Side-chain recognition between a minibinder and an FCP1 homology domain protein

The target was an FCP1 homology domain-containing protein from the Burkholderia cepacia complex, or possibly one domain of it. The site comprised a helix and its neighbouring loops and strand, where nonpolar side chains lay beside arginines.

Target sequence: MQPKLLFLDFDGVLHPCTAGTFIYTGRLQAFLRQHPVLRVVLSTSWRNDHAWNDLMALFAPDMRERFVGSTPQLNESLPAVRELEIRAWLRINRCEHVEWAALDDDATLFSPGCQHLVQCETIRGLRPAQLEQLAAKLHLNS

Starting minibinder, 66 residues: NSNNPELVKEMRKYFDNVESVTIDPKDGKAIYIKFIVSGETERFKSPEEAKLEAQKAYDEVIKALQ

Predicted complex (target, then binder):
Amino acid sequence: MQPKLLFLDFDGVLHPCTAGTFIYTGRLQAFLRQHPVLRVVLSTSWRNDHAWNDLMALFAPDMRERFVGSTPQLNESLPAVRELEIRAWLRINRCEHVEWAALDDDATLFSPGCQHLVQCETIRGLRPAQLEQLAAKLHLNS
Amino acid sequence: NSNNPELVKEMRKYFDNVESVTIDPKDGKAIYIKFIVSGETERFKSPEEAKLEAQKAYDEVIKALQ
Repeated sequence: MQPKLLFLDFDGVLHPCTAGTFIYTGRLQAFLRQHPVLRVVLSTSWRNDHAWNDLMALFAPDMRERFVGSTPQLNESLPAVRELEIRAWLRINRCEHVEWAALDDDATLFSPGCQHLVQCETIRGLRPAQLEQLAAKLHLNS
Repeated sequence: NSNNPELVKEMRKYFDNVESVTIDPKDGKAIYIKFIVSGETERFKSPEEAKLEAQKAYDEVIKALQ
């Protein structure tokens, strides 16, 4: 079975803005349980300042095996830097042909009209509508 | 059952999704890396070549941004 990739931001996705509450991790994990083909790569700036085990503690023990890495950090002044960090990860890890999507609230970090982006509204975070869009982009419900 | 756990640990410094690493029994130097996500197995002439190829892939992305 060919896995599919979700690139996951935290701020404006797993909680509103930068709240640090992570109130939507339960919703994300329910989606991951529904779709065992998914693997997660961290694209969040939190990956730069926190140890892997501290970040994994945000998630249920049975879900941690779904998290397969984190994107490299590139120069923040680069246009579309989050997308470039993602594409670097894909290339390094021999995954350029793998289906992928990103959950992020900041479209300025992606090329205009990026087909891989499922955008969250910063003040609302991850809502069911974004999960429906993600499932459609990754062909998860067919 | 020829997976080499020490090589897995070493290769995971350069690739995030290494499932197994086996040494080519005919060569004794070449390795096969199986990747978790793609499921593909790639042969490298040595662990050193695999490291250099990962570094090259990173550098190529950076260069393309120029």

The binder's second helix lay against target Ala88, Arg91 and Ile92, while its loops reached target Leu5, Trp89 and Asn93 and its strands met target Arg94. All structures and outcomes here came from computer prediction, not laboratory measurement. Each round made one or more swaps in the current lead, meaning the best binder up to that point, and only improvements were carried forward.

1. The swap p.Ser38Leu replaced a binder loop serine that grazed target Gln2, Arg94 and His97. The predicted verdict was neutral, and serine stayed. Leucine packed against target Pro3, His97 and Val98, but binder Val37 lost its contact with Val98, so the larger side chain may have mostly redistributed the packing.

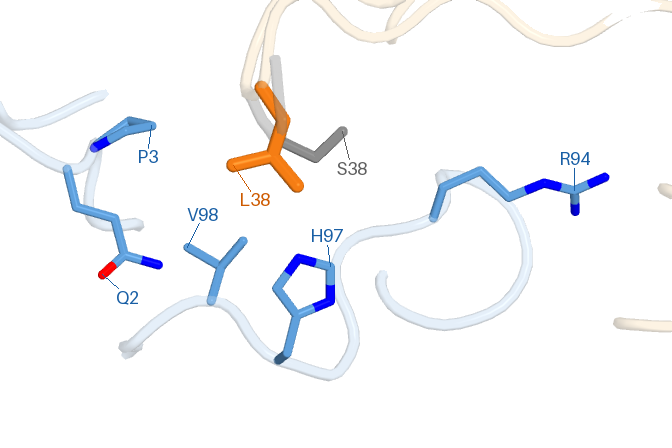
The p.Ser38Leu swap near target Pro3, His97 and Val98, with the old side chain gray, the new one orange and target residues blue. These views use one predicted model apiece and draw its polar contacts as dashes; the text goes by what most predictions agree on, which may be fewer bonds.

2. In the second helix, p.Glu53Trp replaced a glutamate in marginal contact with target Arg94. Compared with the current lead, it was predicted to preserve affinity. Tryptophan lay against target Arg91, Ile92 and Arg94, but losses elsewhere may have offset this: binder Asn17 gave up a hydrogen bond to the target Asn93 backbone, and binder Ile62 left target Leu74.

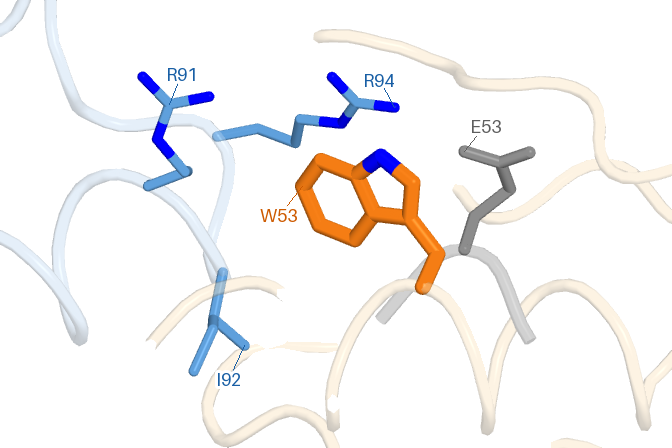
The p.Glu53Trp swap beside target Arg91, Ile92 and Arg94.

3. In the third strand, p.Phe44Asp removed a ring that scarcely reached target Arg94. In simulations of the complex, the variant was predicted to bind far less favorably than the current lead. No reliable pose emerged. With so little direct contact at stake, the phenylalanine may have mattered as a support for the binder's own fold.

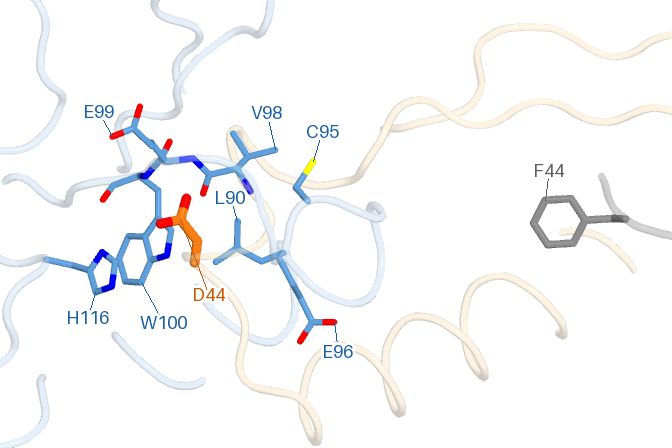
The p.Phe44Asp variant laid onto the earlier design's pose, with target Leu90, Cys95 and Val98.

4. The pair p.Asp16Asn + p.Val61Gln altered two regions. Binder loop residue Asp16 had touched target Gly69 and hydrogen-bonded to target Ser70, Trp89 and Asn93, while helical Val61 had rested on target Ala88 and Arg91. Under these swaps, predicted binding was worse. The binder could not be placed with confidence, and the cause could have been the lost charge, the lost nonpolar packing or both.

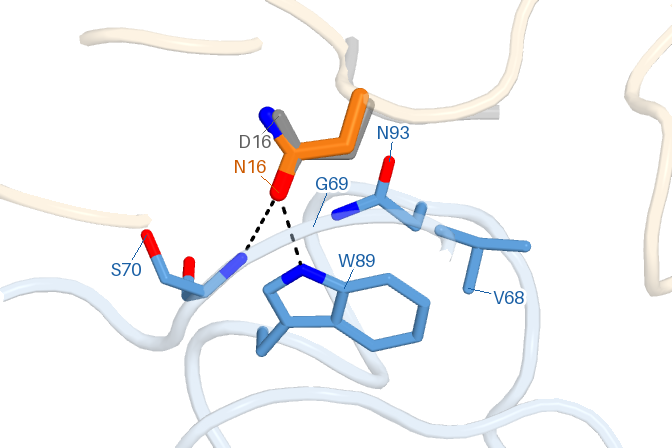
The p.Asp16Asn swap among target Gly69, Ser70, Trp89 and Asn93.

5. The swap p.Val37Glu changed a loop valine that nestled against target Leu5, Cys95 and Val98, its backbone hydrogen-bonded to target Gln2. When it was introduced into the current lead, modelled binding declined. The pose was uncertain, but a carboxylate would probably pay heavily for shedding water among such nonpolar neighbours.

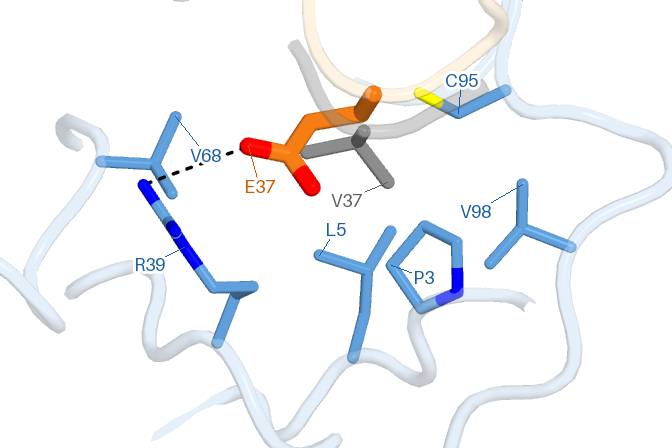
The p.Val37Glu swap near target Leu5, Cys95 and Val98.

6. The pair p.Ile36Val + p.Ala57Leu shortened a loop residue that brushed target Pro3 and enlarged a helix residue seated on target Arg91 and Ile92. Benchmarked against the current lead, the variant ranked lower for predicted binding. It gave no dependable pose. Crowding at binder position 57 was plausible, although neither swap was tested alone.

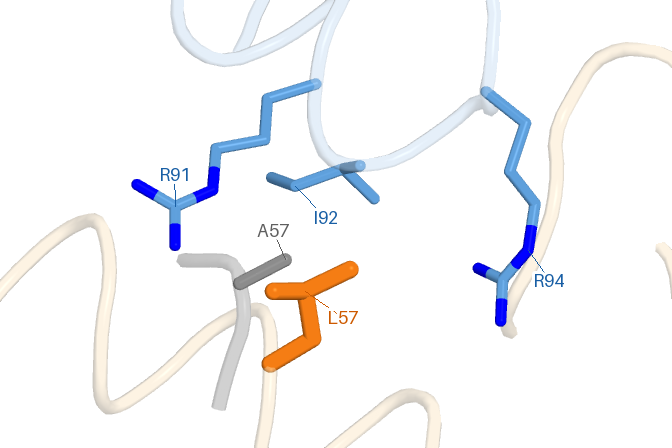
The p.Ala57Leu swap beside target Arg91, Ile92 and Arg94.

7. Near the end of the second helix, p.Leu65Gln replaced a leucine that touched target Leu78 and Leu84. The computed verdict was a gain, and the variant became the current lead. Glutamine kept only the contact with Leu84. The contacts did not explain the improvement, though a polar side chain may have suited a partly exposed helix end.

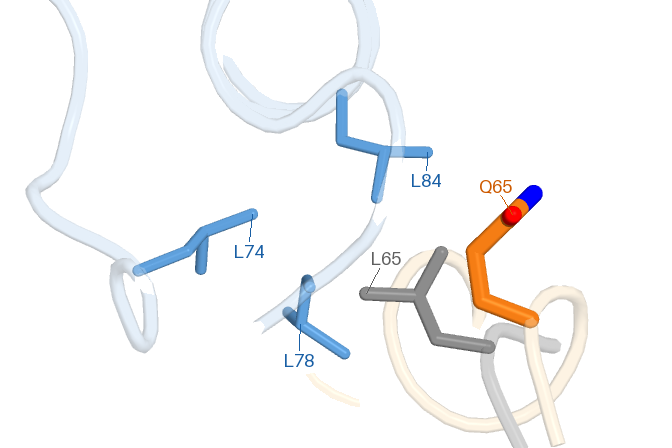
The p.Leu65Gln swap with target Leu74, Leu78 and Leu84.

8. The swap p.Val37Phe put an aromatic ring where valine had met target Leu5, Cys95 and Val98. Relative to the current lead, it was predicted to reduce affinity. The ring lost Val98 but reached further, to target Pro3, Arg39, Val68 and Trp89. Together with round 5, this suggested a pocket suited to a compact nonpolar group, where touching more residues did not mean fitting better.

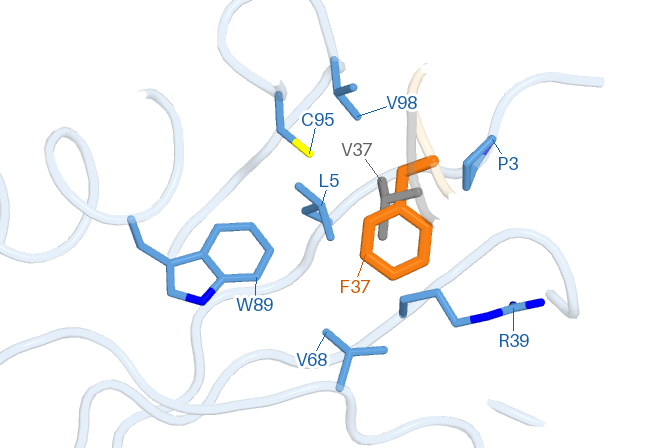
The p.Val37Phe swap among target Leu5, Arg39, Val68, Trp89 and Cys95.

9. The swap p.Ala57Tyr enlarged the helix alanine lying against target Arg91 and Ile92. In the simulated complex, the variant was predicted to bind less favorably than the current lead. Tyrosine touched target Ala88 and Arg91 but not Ile92, while binder Val61 and Ile62 parted from target Ala88 and Leu74, respectively. The ring probably disturbed the seating of the helix.

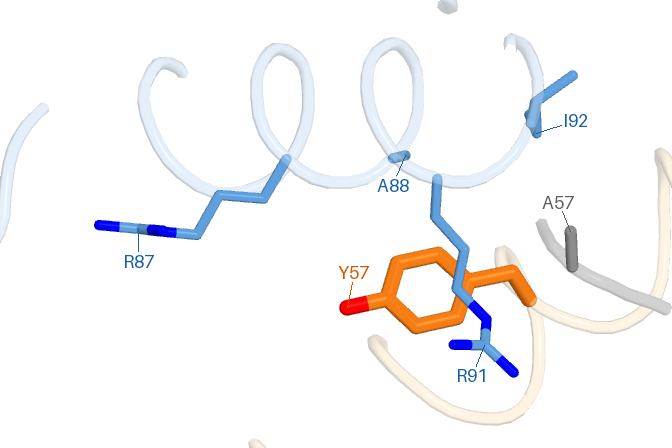
The p.Ala57Tyr swap near target Ala88, Arg91 and Ile92.

10. The pair p.Ala57Trp + p.Val61Tyr put rings on successive helical turns, where the old residues had together covered target Ala88, Arg91 and Ile92. With both in place, computed binding was worse. Tryptophan met target Pro72, Leu74, Ala88 and Ile92, tyrosine met Leu74, and neither retained Arg91. Binder Tyr58 and Ile62 also lost contacts, suggesting that the added bulk displaced existing packing.

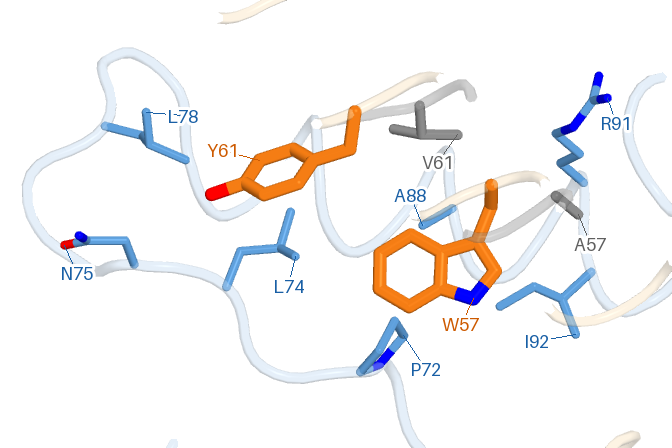
The p.Ala57Trp + p.Val61Tyr swaps with target Pro72, Leu74, Ala88, Arg91 and Ile92.

11. The swap p.Ser38Asp placed a negative charge at the loop position that lightly touched target Gln2, Arg94 and His97. On its introduction into the current lead, predicted binding declined sharply. No trustworthy pose was available to explain this. Since leucine had been tolerated, charge or an altered loop conformation seemed a likelier cause than size.

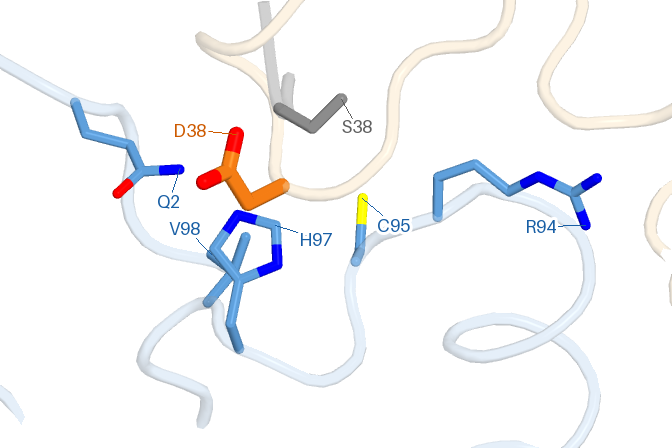
The p.Ser38Asp variant laid onto the earlier design's pose, with target Gln2, Arg94 and His97.

12. In the second helix, p.Tyr58Glu replaced a ring that lay on target Pro72, Leu74 and Ile92. Set against the current lead, the variant ranked far higher for predicted binding and took its place. Glutamate kept Pro72 and Leu74, while binder Val61 gained target Arg87 and binder Ile62 gained target Leu78. No new salt bridge appeared, so removing the ring may have let the helix settle more closely.

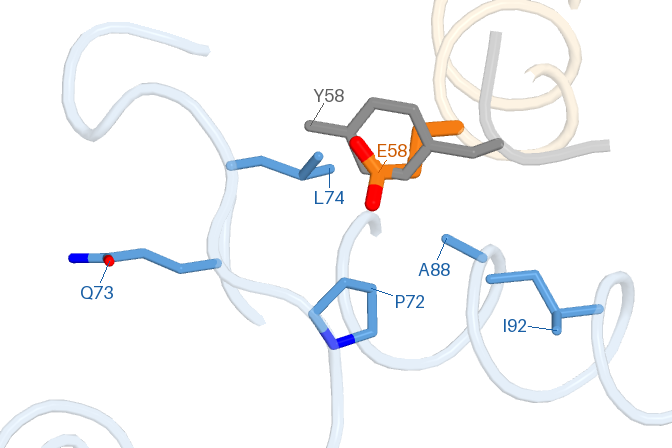
The p.Tyr58Glu swap beside target Pro72, Leu74 and Ile92.

13. In the third strand, p.Glu42Gln neutralized a glutamate that formed a salt bridge with target Arg94. The prediction came back neutral, and glutamate was retained. Glutamine hardly reached the arginine, implying that this ion pair contributed little, as is common where water competes for both partners.

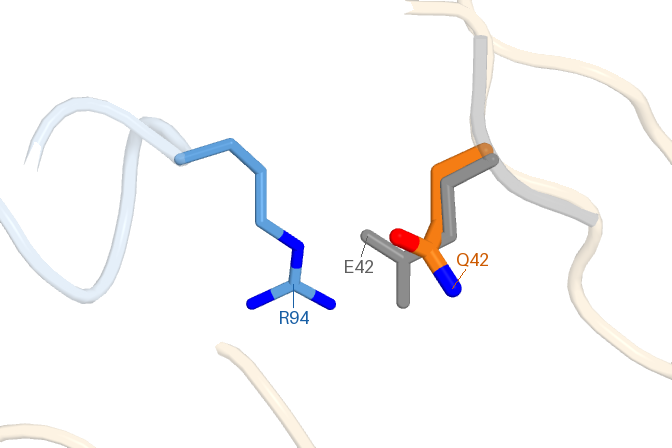
The p.Glu42Gln swap next to target Arg94.

14. The swap p.Ala57Gln set a longer, polar side chain where alanine touched target Arg91 and Ile92. Compared with the current lead, it was predicted to reduce affinity greatly. Glutamine kept both neighbours, but binder Glu58 lost target Pro72, and binder Asn17 lost its hydrogen bond to the target Asn93 backbone. As with the other enlargements here, a shortage of room was the likely reason.

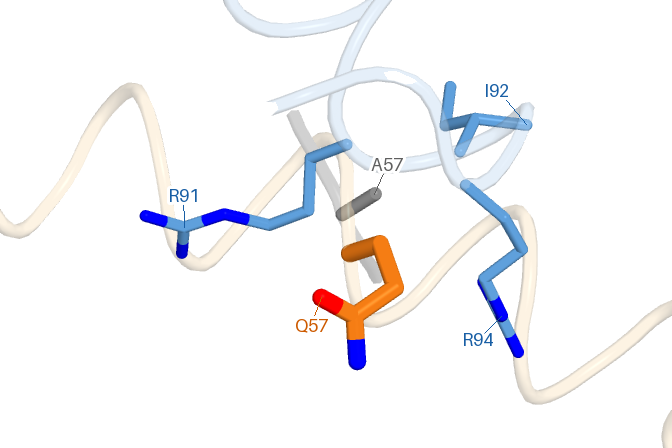
The p.Ala57Gln swap with target Arg91, Ile92 and Arg94.

15. The swap p.Glu53Phe replaced a helix glutamate that by then had no consistent target contact. In simulations, the variant was predicted to bind about as favorably as the current lead. Phenylalanine settled on target Ile92 and Arg94, while binder Asn17 lost its hydrogen bonds to target Asn93. As with tryptophan in round 2, new packing appeared to be traded against contacts elsewhere.

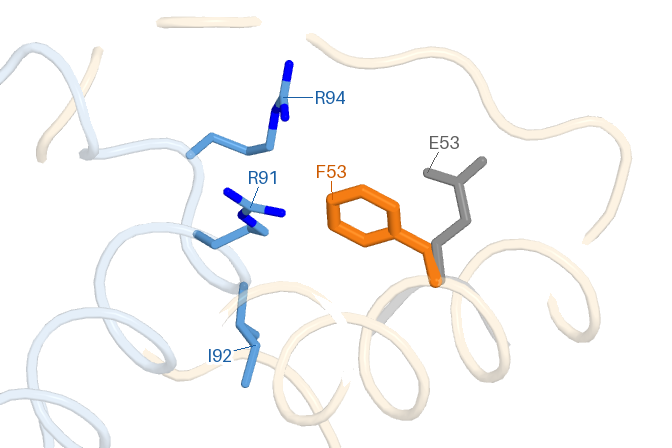
The p.Glu53Phe swap near target Arg91, Ile92 and Arg94.

16. The swap p.Glu60Ile replaced a helix glutamate that both lay along target Arg91 and formed a salt bridge with it. Under this swap, modelled binding was worse. Isoleucine preserved the packing but could not pair with the charge, and binder Glu58 lost target Pro72. This salt bridge seemed to matter more than the one removed in round 13.

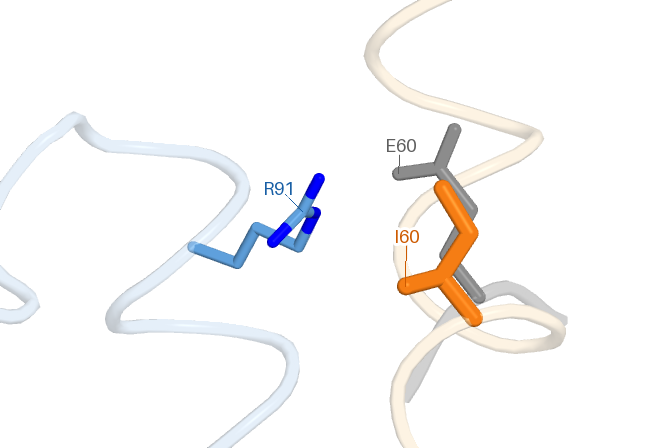
The p.Glu60Ile swap next to target Arg91.

17. The pair p.Asp16Glu + p.Asn17Gly changed adjacent loop residues. The aspartate had engaged target Gly69, Ser70, Trp89 and Asn93, and the asparagine had hydrogen-bonded to Asn93. When both swaps entered the current lead, predicted binding declined. Glutamate kept the aspartate's hydrogen bonds but no longer packed against Trp89, and glycine only skimmed Asn93. Either loss could have contributed.

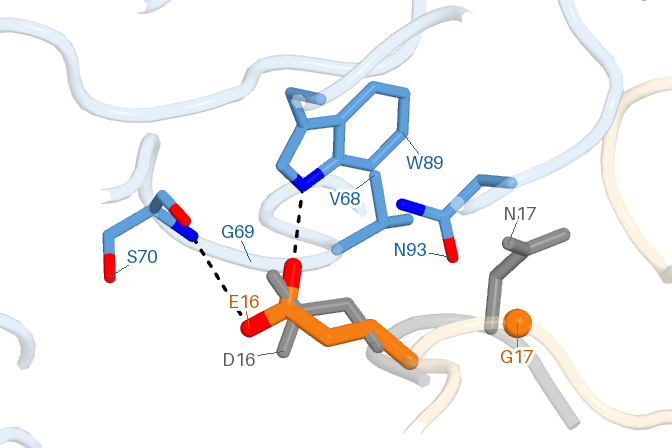
The p.Asp16Glu + p.Asn17Gly swaps among target Gly69, Ser70, Trp89 and Asn93.

18. The pair p.Asn17Gly + p.Ala64Glu replaced the asparagine bonded to target Asn93 and a helix alanine with no steady target partner. Benchmarked against the current lead, the variant ranked higher for predicted binding, and both swaps were kept. Glutamate formed a salt bridge with target Arg91, and glycine grazed target Val68. Binder Val37 lost target Val98 but gained a backbone hydrogen bond to target Gln2, and binder Ser38 packed against target Arg94. The new ion pair was a plausible contributor, but neither swap was isolated. Glycine's presence here cast some suspicion on p.Asp16Glu in round 17.

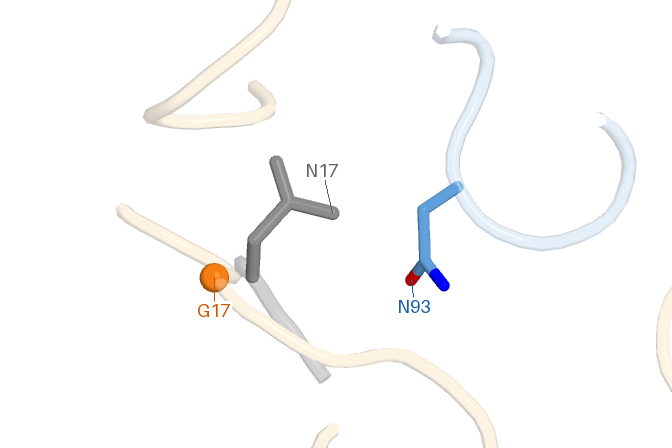
The p.Asn17Gly swap beside target Asn93.

19. The swap p.Glu42Gln was made in the new lead, where the glutamate both packed against target Arg94 and paired with its charge. The computed verdict was neutral, and the lead was unchanged. Glutamine kept the packing and formed a hydrogen bond to the arginine, again suggesting that the charge was dispensable here.

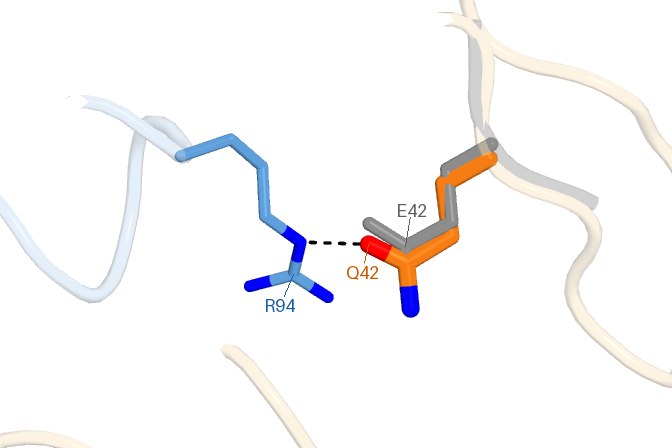
The p.Glu42Gln swap with target Arg94.

The best design came from round 18 and carried p.Asn17Gly + p.Tyr58Glu + p.Ala64Glu + p.Leu65Gln. It was predicted to bind far better than the starting design, and its interface was modelled with confidence.

Final sequence: NSNNPELVKEMRKYFDGVESVTIDPKDGKAIYIKFIVSGETERFKSPEEAKLEAQKAEDEVIKEQQ

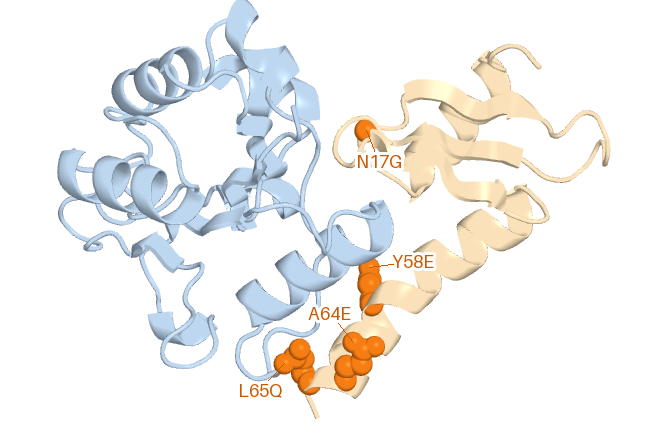
The whole final complex, with the target pale blue, the binder pale orange and side chains that differ from the start as orange spheres.

Overall, the predictions favored a closely seated second helix with little bulk on its contact face. That meant alanine at binder position 57 against target Arg91 and Ile92, and glutamate in place of tyrosine at 58 beside target Pro72 and Leu74. Binder Val61 and Ile62 supplied nonpolar packing, though neither was varied alone, and glutamine was preferred to leucine at 65. Target Arg91 was paired with binder glutamates at 60 and 64, with the more direct evidence for 60, whereas binder position 42 needed no charge opposite target Arg94.

In the binder's loops, the predictions favored a compact nonpolar residue at 37 against target Leu5 and Cys95. They also supported keeping aspartate at 16 beside target Trp89, though only through paired swaps. They argued against enlarging binder position 57, placing an acid or a ring at 37, or putting aspartate at 38 or 44. Extra hydrophobic surface at 38 or 53 made new contacts without improving predicted binding.